User: Which surface of the target does this minibinder cover? The target is a DUF1311 domain-containing protein from Flavobacterium.

Target: MKYILLLAFSLFSFISYSQDNTTSNYSIDVELKECIKLSEGIDAEIVKCELNAAEAWDGELNKYYKQLMGVLNPEQQKALKESQRQWIIYKDMEGSFLSQFYGKQKGSMWRVVSANRVKEIIKTRALELKEYYEIQQSF

Starting binder: VLSDDELFELLIELMISFSGYRAIIEDDDDDDDDDDDDDEEEEAEERYEEERALYDEAVDRLFNP

Predicted starting complex, target first:
């Protein structure tokens, strides 16, 4: 509910220049920017902002996967399922690397950088799936 | 007892760990009667639920002391 209100306000600013089929993406990004602004440079609050955005992008990822599967034929569904299984493996291995690369460093700034990276990994996949769904609608 | 820094690292590790799993778990092929596949899906769902619960507990501990 609160995301819908923020989405409508944010969409008004951008509708003049862009297509509207990414409205949920704008909402999550707008809320993340506002959350970080309200954090006033406190790293712990910024980490919370980034992880909340990551969780929201995970919801979008699962939504677009289901939407895409609902319009694919069986051969395409099988290929997408295998692609998604490999993405999960990639994501898990990247998480292990991030734990070694950032997680062993002392200092809250490394939590911020790592949380941002995790959010970007999830957001990127969500947007890829969304784009496939939109392209399918154009066939 | 985990420090705040260790709790934040745990949150980050859990977030990347359980991401994307809901779509795969819910999109399993129900027509597959292979018993081995059923066990693997149940184990994956149990791990997802455990990791999610740990994440929620760590969030509460850090942000609702």
């Amino acid at each position: 509910m609160k995301y819908i209100l923020l989405l409508a306000f944010s969409l008004f600013s951008f509708i003049s220049y862009s297509q509207d089929n990414t409205t949920s993406n704008y909402s999550i990004d707008v809320e993340l920017k506002e959350c970080i602004k309200l954090s006033e440079g406190i790293d712990a609050e910024i980490v919370k902002c980034e992880l909340n955005a990551a969780e929201a992008w995970d919801g979008e990822l699962n939504k677009y996967y289901k939407q895409l599967m609902g319009v694919l034929n069986p051969e395409q569904q099988k290929a997408l399922k295998e692609s998604q299984r490999q993405w999960i493996i990639y994501k898990d291995m990247e998480g292990s690397f991030l734990s070694q690369f950032y997680g062993k460093q002392k200092g809250s700034m490394w939590r911020v950088v790592s949380a941002n990276r995790v959010k970007e990994i999830i957001k990127t996949r969500a947007l890829e799936l969304k784009e496939y769904y939109e392209i399918q609608q154009s066939f | 007892v985990l420090s705040d820094d260790e709790l934040f690292e745990l949150l980050i590790e859990l977030m990347i760990s359980f991401s994307g799993y809901r779509a795969i778990i819910e999109d399993d092929d129900d027509d597959d009667d292979d018993d081995d596949d059923d066990d693997e899906e149940e184990e994956a769902e149990e791990r997802y639920e455990e990791e999610r619960a740990l994440y929620d507990e760590a969030v509460d501990r850090l942000f609702n002391p």

Expert: It covers a mostly helical face, where a hydrophobic patch is bordered by charged and polar side chains. All three binder helices make contact. Nothing here is measured: the structures and every effect on binding are a model's predictions. Each round edits the parent sequence, meaning the best design so far, and is compared with it.

User: Does Gly20Leu improve complementarity at the interface?

Expert: No, predicted binding worsens sharply. Binder Gly20 sits in the loop after helix 1, making a backbone hydrogen bond to target Asp58. With leucine, no reliable binding pose emerges. The loop probably needs glycine's small size or backbone freedom.

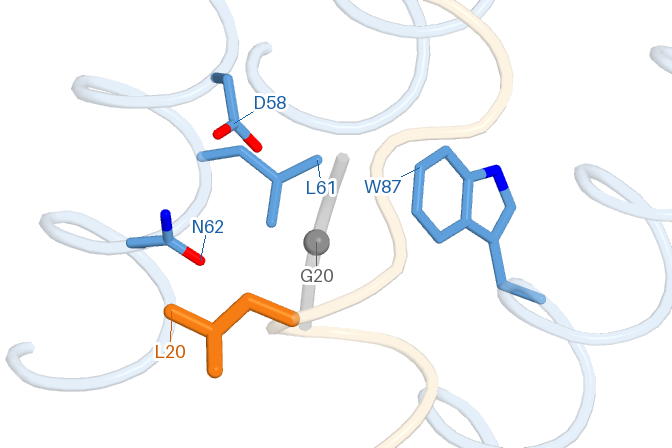
Gly20Leu laid onto the parent's pose, with the old residue gray, the new one orange, and target Asp58, Leu61, Asn62 and Trp87 blue. In every panel, a dashed line is a polar contact in that particular model; the text counts only contacts that most of the models share.

User: Characterise the outcome of Leu11Ala, Asp27Ser and Val59Met.

Expert: Improved binding is predicted, and all three edits enter the parent sequence. Binder Ala11 nearly lets go of target Leu51, while Met59 reaches it from helix 3, where valine had no stable contact. Ser27 gives up aspartate's hydrogen bonds to target Tyr65 and Lys81. Methionine may compensate for the shortened side chain at 11, but no single edit can take the credit.

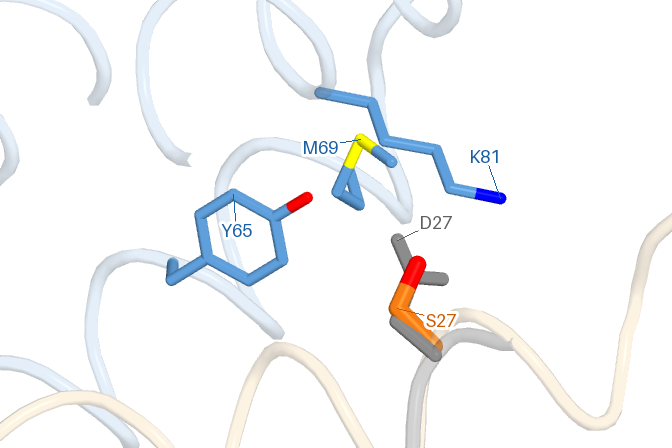
Asp27Ser beside target Tyr65, Met69 and Lys81.

User: Would Glu9Val, Met15Ile and Ile16Leu be a step backward?

Expert: Yes, modelled binding worsens. In helix 1, valine loses glutamate's salt bridge to target Arg111. Ile15 keeps target Ala54 and Glu55 but loses Leu51, Val118 and Ile122, perhaps because it is shorter than methionine. Binder Leu16 picks up target Ile122, apparently too little to compensate.

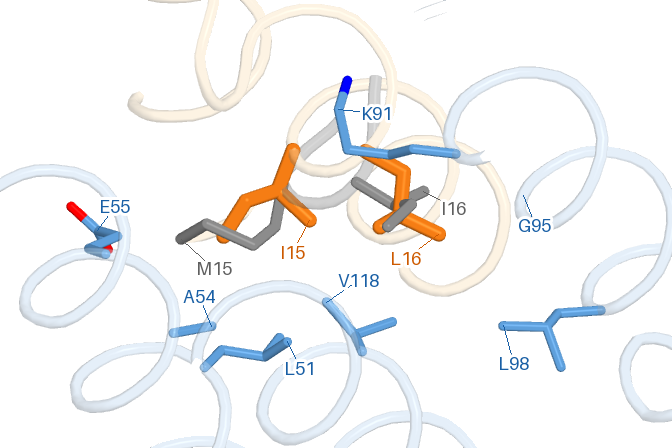
Ile16Leu and Met15Ile among target Leu51, Ala54, Glu55, Lys91 and Val118.

User: Do Asp5Gln, Ser17Asn and Glu26Ile improve the fit?

Expert: No, binding is expected to weaken. Binder Gln5 and Ile26 still touch target Arg111 and Lys66 respectively, but neither can form the salt bridge its acidic predecessor made. Asn17 keeps the backbone hydrogen bond to target Lys91, so the lost charges are the likelier cause.

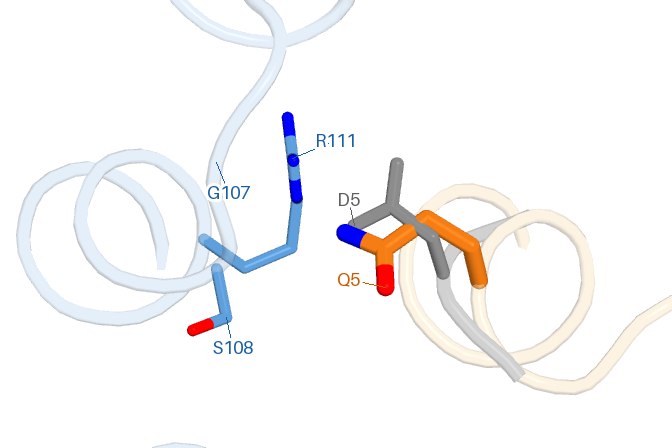
Asp5Gln near target Gly107, Ser108 and Arg111.

User: What is the binding outcome of Ser17Asn, Gly20Thr and Arg52Leu?

Expert: Severely impaired binding is predicted. The parent uses these positions to bond with target Lys91, Asp58 and Glu55, whereas the variant cannot be placed with confidence. Replacing Gly20 is the natural suspect, given the leucine result, though the other edits may contribute.

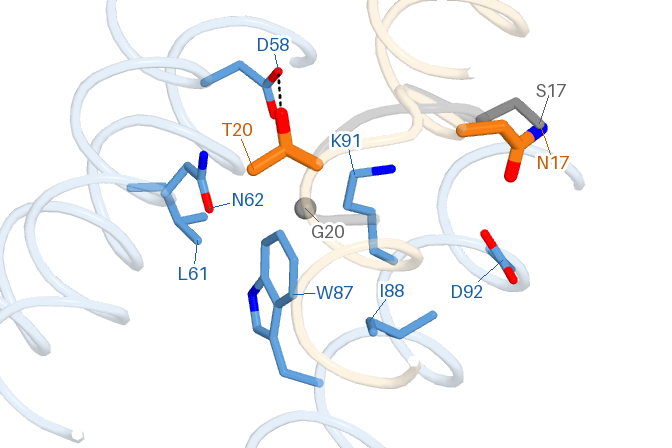
Gly20Thr and Ser17Asn with target Asp58, Asn62, Trp87 and Lys91.

User: Would Asp5Trp, Met15His and Gly20His set the binder back?

Expert: Yes, computed binding falls steeply, with no dependable pose. The edits remove an acid paired with target Arg111, put a polar ring where methionine covers the hydrophobic patch, and enlarge the loop glycine. Any of these could hurt.

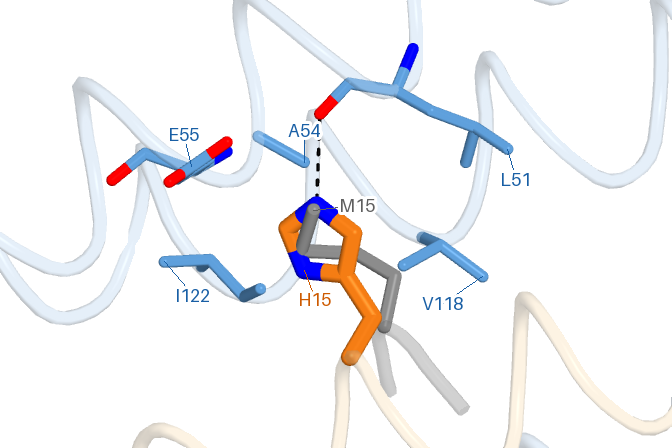
Met15His with target Leu51, Ala54, Glu55, Val118 and Ile122.

User: Does Ile24Leu improve complementarity?

Expert: No, predicted binding is about the same, and the parent sequence stays. In helix 2, isoleucine rests against target Gln84, while leucine also reaches Lys81, Arg85 and Ile88. Touching more of the target does not necessarily make a better design.

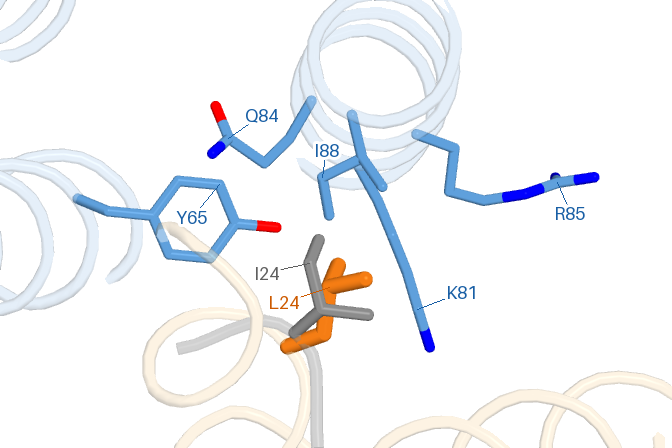
Ile24Leu among target Tyr65, Lys81, Gln84, Arg85 and Ile88.

User: Characterise the outcome of Tyr21Arg.

Expert: Modelled binding improves, and Arg21 joins the parent sequence. This helix 2 position keeps its contact with target Ile88 and trades a hydrogen bond to Asp92 for a salt bridge. That pairing seems to outweigh the nearby positive charge of target Lys91. Elsewhere, binder Ile24 gains target Tyr65, while binder Ile16 loses target Ile121.

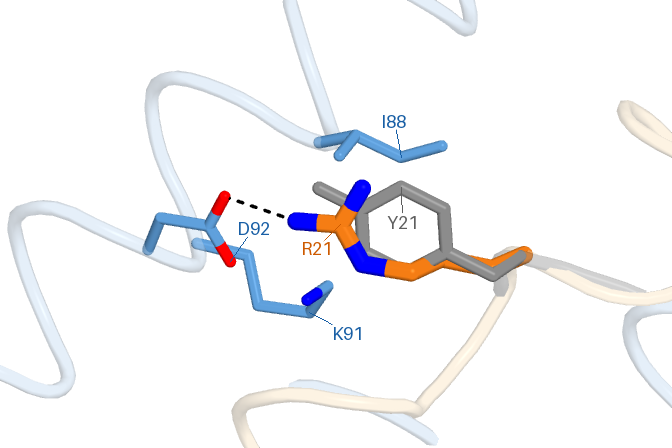
Tyr21Arg beside target Ile88, Lys91 and Asp92.

User: Would Phe8Arg, Ser19Arg and Phe63Leu be a step backward?

Expert: Yes, a large one in the predictions, which find no convincing pose. In the parent, Phe8 lies against target Ala44, Val47 and Arg111, Ser19 against Lys91 and Ile122, and Phe63 against Lys48. Both new arginines would meet hydrophobic and positive neighbours, probably a poor match.

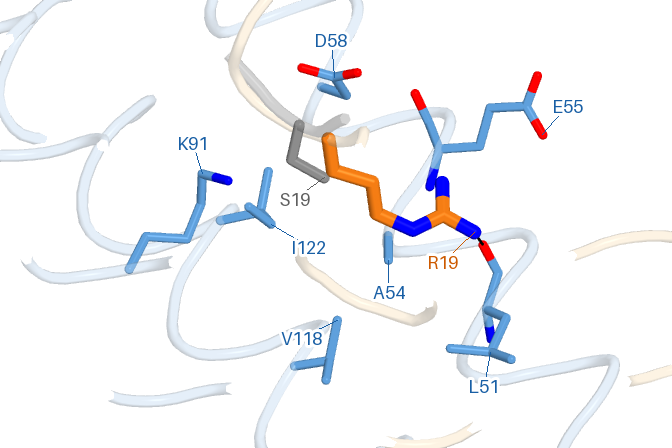
Ser19Arg with target Glu55, Asp58, Lys91 and Ile122.

User: Do Glu9Arg, Met15Glu and Ser17Leu make a better interface?

Expert: No, expected binding is far worse, and the binder's placement becomes uncertain. Arg9 reverses the charge facing target Arg111, and Glu15 brings an acid to the hydrophobic patch beside target Glu55. Both look unfavorable, while the effect of replacing Ser17, which bonds to target Lys91, is less clear.

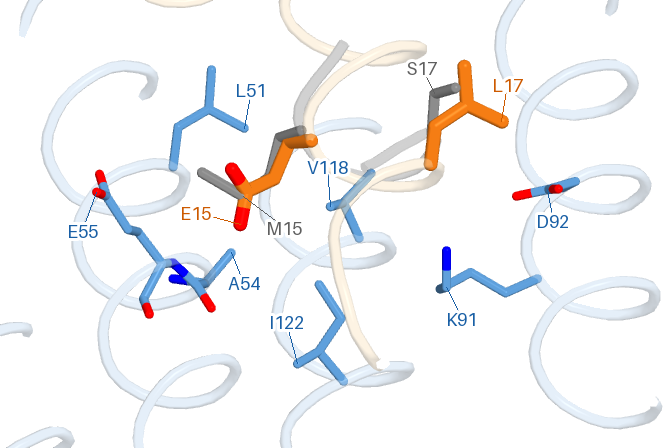
Met15Glu and Ser17Leu with target Leu51, Glu55, Lys91 and Val118.

User: Describe the outcome of Glu9Lys, Ile16Met and Phe63Ile.

Expert: Greatly impaired binding is predicted. Binder Lys9 loses target Gly103 and Arg111, plausibly through charge repulsion. Met16 leaves target Val118 and touches Asp92, and Ile63 meets target Glu45 instead of Lys48. Binder Ser17 also loses its bond to target Lys91, suggesting that helix 1 sits less snugly.

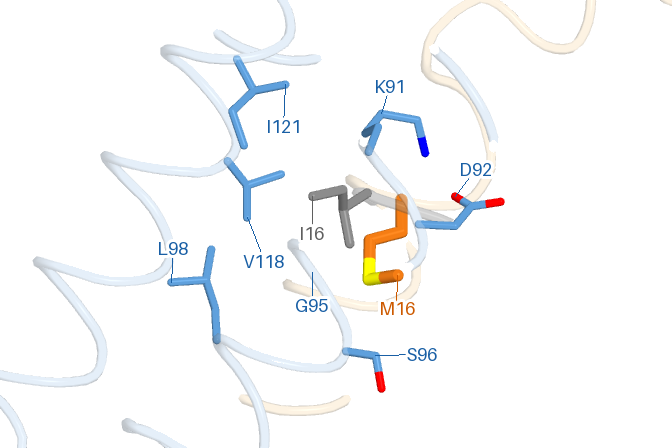
Ile16Met among target Lys91, Asp92, Gly95 and Val118.

User: Would Arg52Asp, Tyr55Phe and Leu62Phe lose ground?

Expert: Yes, modelled binding is much worse, without a trustworthy pose. In the parent's helix 3, Arg52 forms a salt bridge with target Glu55, Tyr55 only grazes the target, and Leu62 has no lasting contact. Swapping attraction to Glu55 for repulsion is the simplest explanation, though it is not isolated.

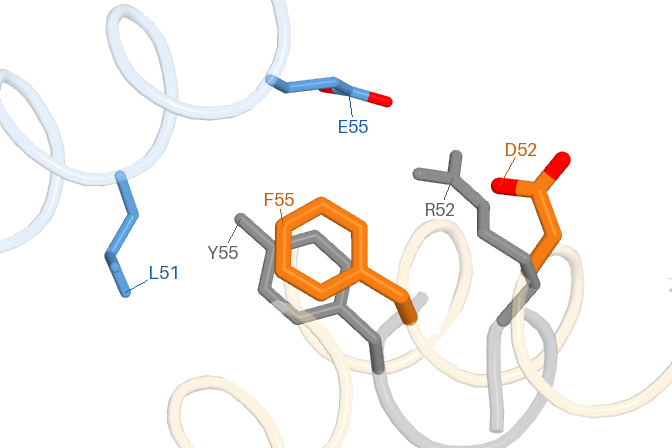
Tyr55Phe and Arg52Asp near target Leu51 and Glu55.

User: Do Met15Leu, Arg22Gln and Tyr55His improve complementarity?

Expert: No, predicted binding drops sharply. Binder Leu15 keeps target Val118 and Ile122 but trades Leu51, Ala54 and Glu55 for Lys91, Gly95 and Ile121, which may mean helix 1 shifts. Position 22 still just brushes target Asn62. A new hydrogen bond from binder His55 to target Glu55 does not rescue the design.

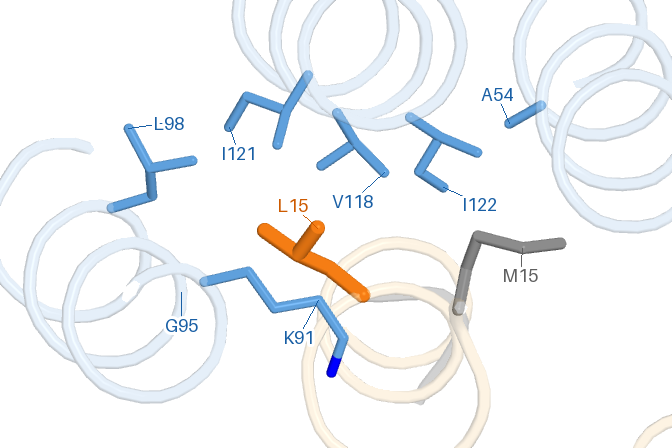
Met15Leu among target Ala54, Lys91, Gly95, Val118 and Ile122.

User: Characterise the outcome of Glu9Asp.

Expert: Computed binding is essentially unchanged, so the parent sequence keeps Glu9. The shorter acid loses target Gly103 but still pairs with Arg111, suggesting that charge matters more than length. Salt bridges from binder Asp5 to target Arg111 and binder Asp28 to target Arg85 also disappear, at no evident cost.

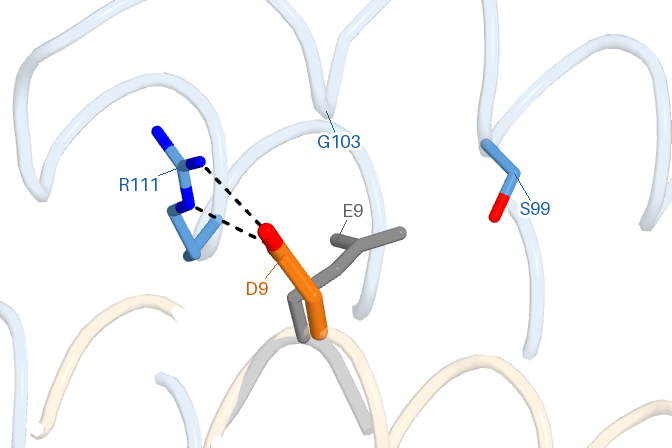
Glu9Asp near target Ser99, Gly103 and Arg111.

User: Would Phe8Leu, Ser19Ala and Ile24Leu be a step backward?

Expert: No, a predicted step forward, and all three pass into the parent sequence. Each keeps its target partners: Ala44, Val47 and Arg111 for Leu8; Lys91 and Ile122 for Ala19; Tyr65, Gln84 and Ile88 for Leu24. Binder Ile12 gains target Val47, but otherwise the contacts do not explain the improvement. Ile24Leu alone is neutral on an earlier parent, which tentatively points to the other two.

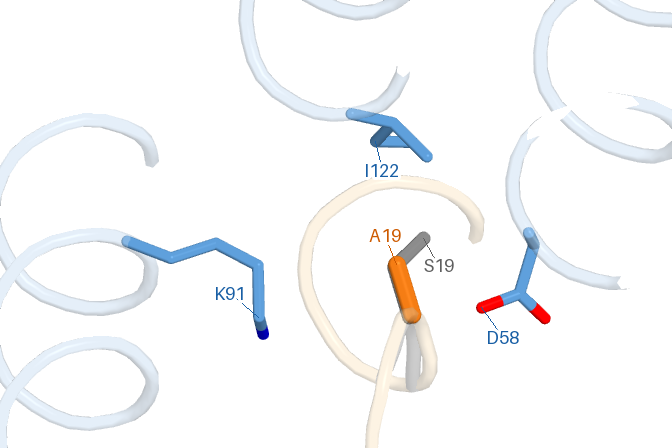
Ser19Ala beside target Asp58, Lys91 and Ile122.

User: Do Glu9Asp, Ile12Met and Ile16Thr improve the fit?

Expert: No, expected binding worsens. Smaller, polar Thr16 keeps its backbone bond but loses isoleucine's packing against target Lys91, Gly95 and Val118. Met12 loses target Ser114, and binder Glu13 lets go of target Ser99. Since Asp9 still pairs with target Arg111 and is tolerated alone, the isoleucine replacements are the likelier cause.

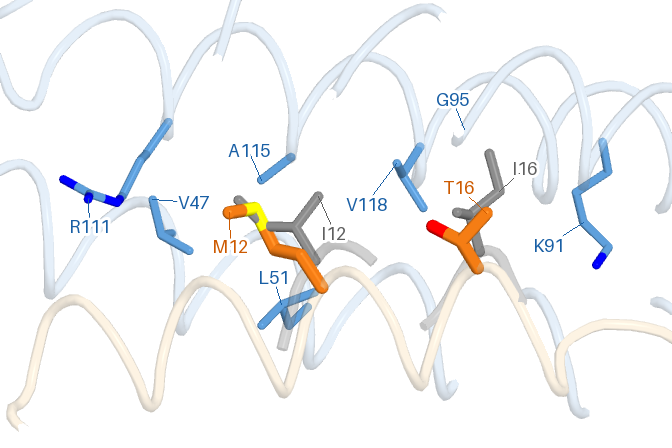
Ile12Met and Ile16Thr with target Val47, Leu51, Lys91, Arg111 and Val118.

User: What is the outcome of Glu9Tyr, Ser17Trp and Phe63Trp?

Expert: Modelled binding is heavily impaired. Tyr9 gives up the salt bridge to target Arg111 and bonds to Ser99, which binder Glu13 no longer touches. Trp17 keeps only the backbone bond to target Lys91, and Trp63 retains target Lys48 but loses Ala44. The larger rings appear to add bulk without useful packing.

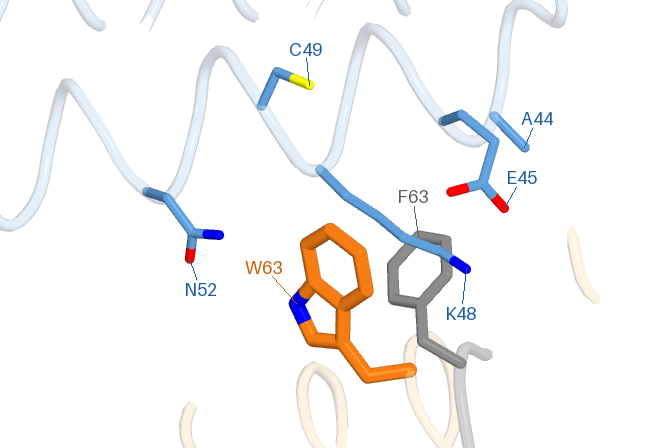
Phe63Trp near target Ala44, Glu45, Lys48 and Asn52.

User: Would Ala19Ile, Tyr55Arg and Met59Lys set the binder back?

Expert: Yes, predicted binding is far worse. Binder Arg55 and Lys59 both form salt bridges with target Glu55, but abandon the packing that tyrosine and methionine make on Leu51. Bulkier Ile19 adds contact with target Asp58 and may displace its neighbours, as binder Met15 loses target Ile122 and binder Ala23 loses its bond to target Asn62. New charge pairs seem a poor substitute for that fit.

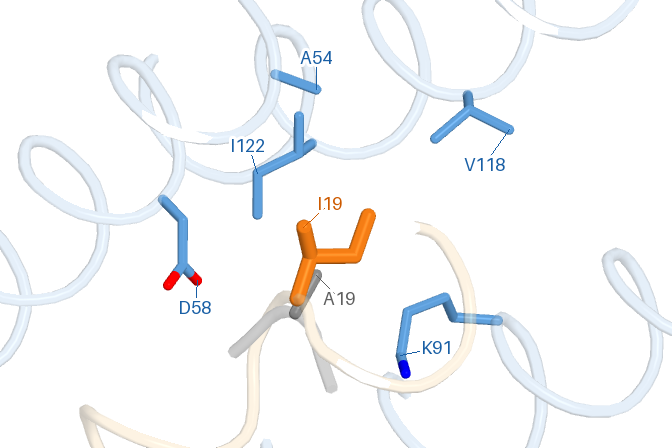
Ala19Ile among target Ala54, Asp58, Lys91, Val118 and Ile122.

User: Do Ile12Gly, Ser27Asn and Tyr55Phe improve complementarity?

Expert: No, computed binding worsens. Binder Ile12 spans target Val47, Leu51, Arg111, Ser114 and Ala115, whereas glycine scarcely reaches Leu51 and may loosen the helix. Binder Leu8 and Glu9 also lose target Arg111. Asn27 settles against target Tyr65 and Phe55 moves from target Leu51 to Glu55, but the gap at 12 probably dominates.

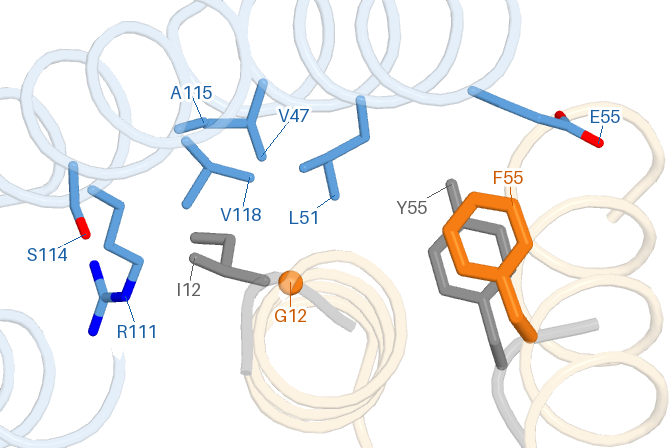
Ile12Gly and Tyr55Phe with target Val47, Leu51, Glu55, Arg111 and Ala115.

User: Which design is best overall?

Expert: The one carrying Phe8Leu, Leu11Ala, Ser19Ala, Tyr21Arg, Ile24Leu, Asp27Ser and Val59Met. It is predicted to bind far better than the starting binder, with a confidently modelled interface.

Final binder: VLSDDELLELAIELMISFAGRRALIESDDDDDDDDDDDDEEEEAEERYEEERALYDEAMDRLFNP

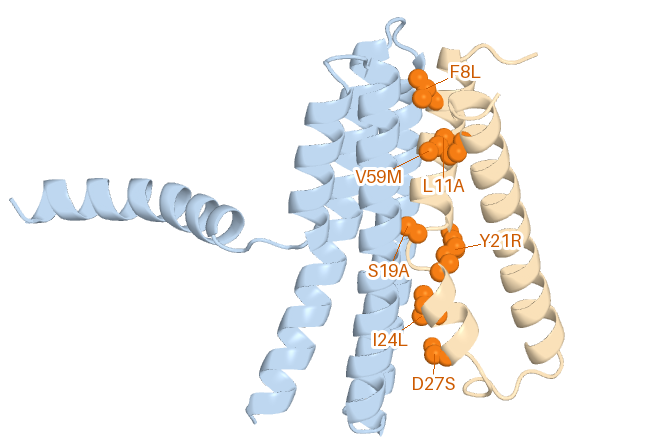
The whole final complex, with the target pale blue, the binder pale orange, and side chains that differ from the start as orange spheres.

User: What does this target want from a binder?

Expert: The predictions favor hydrophobic side chains at binder positions 8, 12, 15 and 16, here leucine, isoleucine, methionine and isoleucine, covering target Val47, Leu51, Val118 and Ile122. Every replacement at 12, 15 or 16 fares worse, even a conservative one, though always alongside other edits. From helix 3, Tyr55, Met59 and Phe63 extend that cover over target Leu51, Lys48 and Ala44, while Leu24 in helix 2 meets target Tyr65 and Ile88.

They also favor small loop residues, Ala19 and especially Gly20, which make backbone hydrogen bonds with target Lys91 and Asp58. Around the edge, they favor matched charges: acids at binder 5 and 9 for target Arg111, an acid at 26 for target Lys66, and arginines at 21 and 52 for target Asp92 and Glu55. Arg21 is the only gain traced to a single edit.

The predictions argue against bulk at 19 or 20, reversing those charges, placing polar side chains at 15 or 16, and trading hydrophobic packing for extra salt bridges.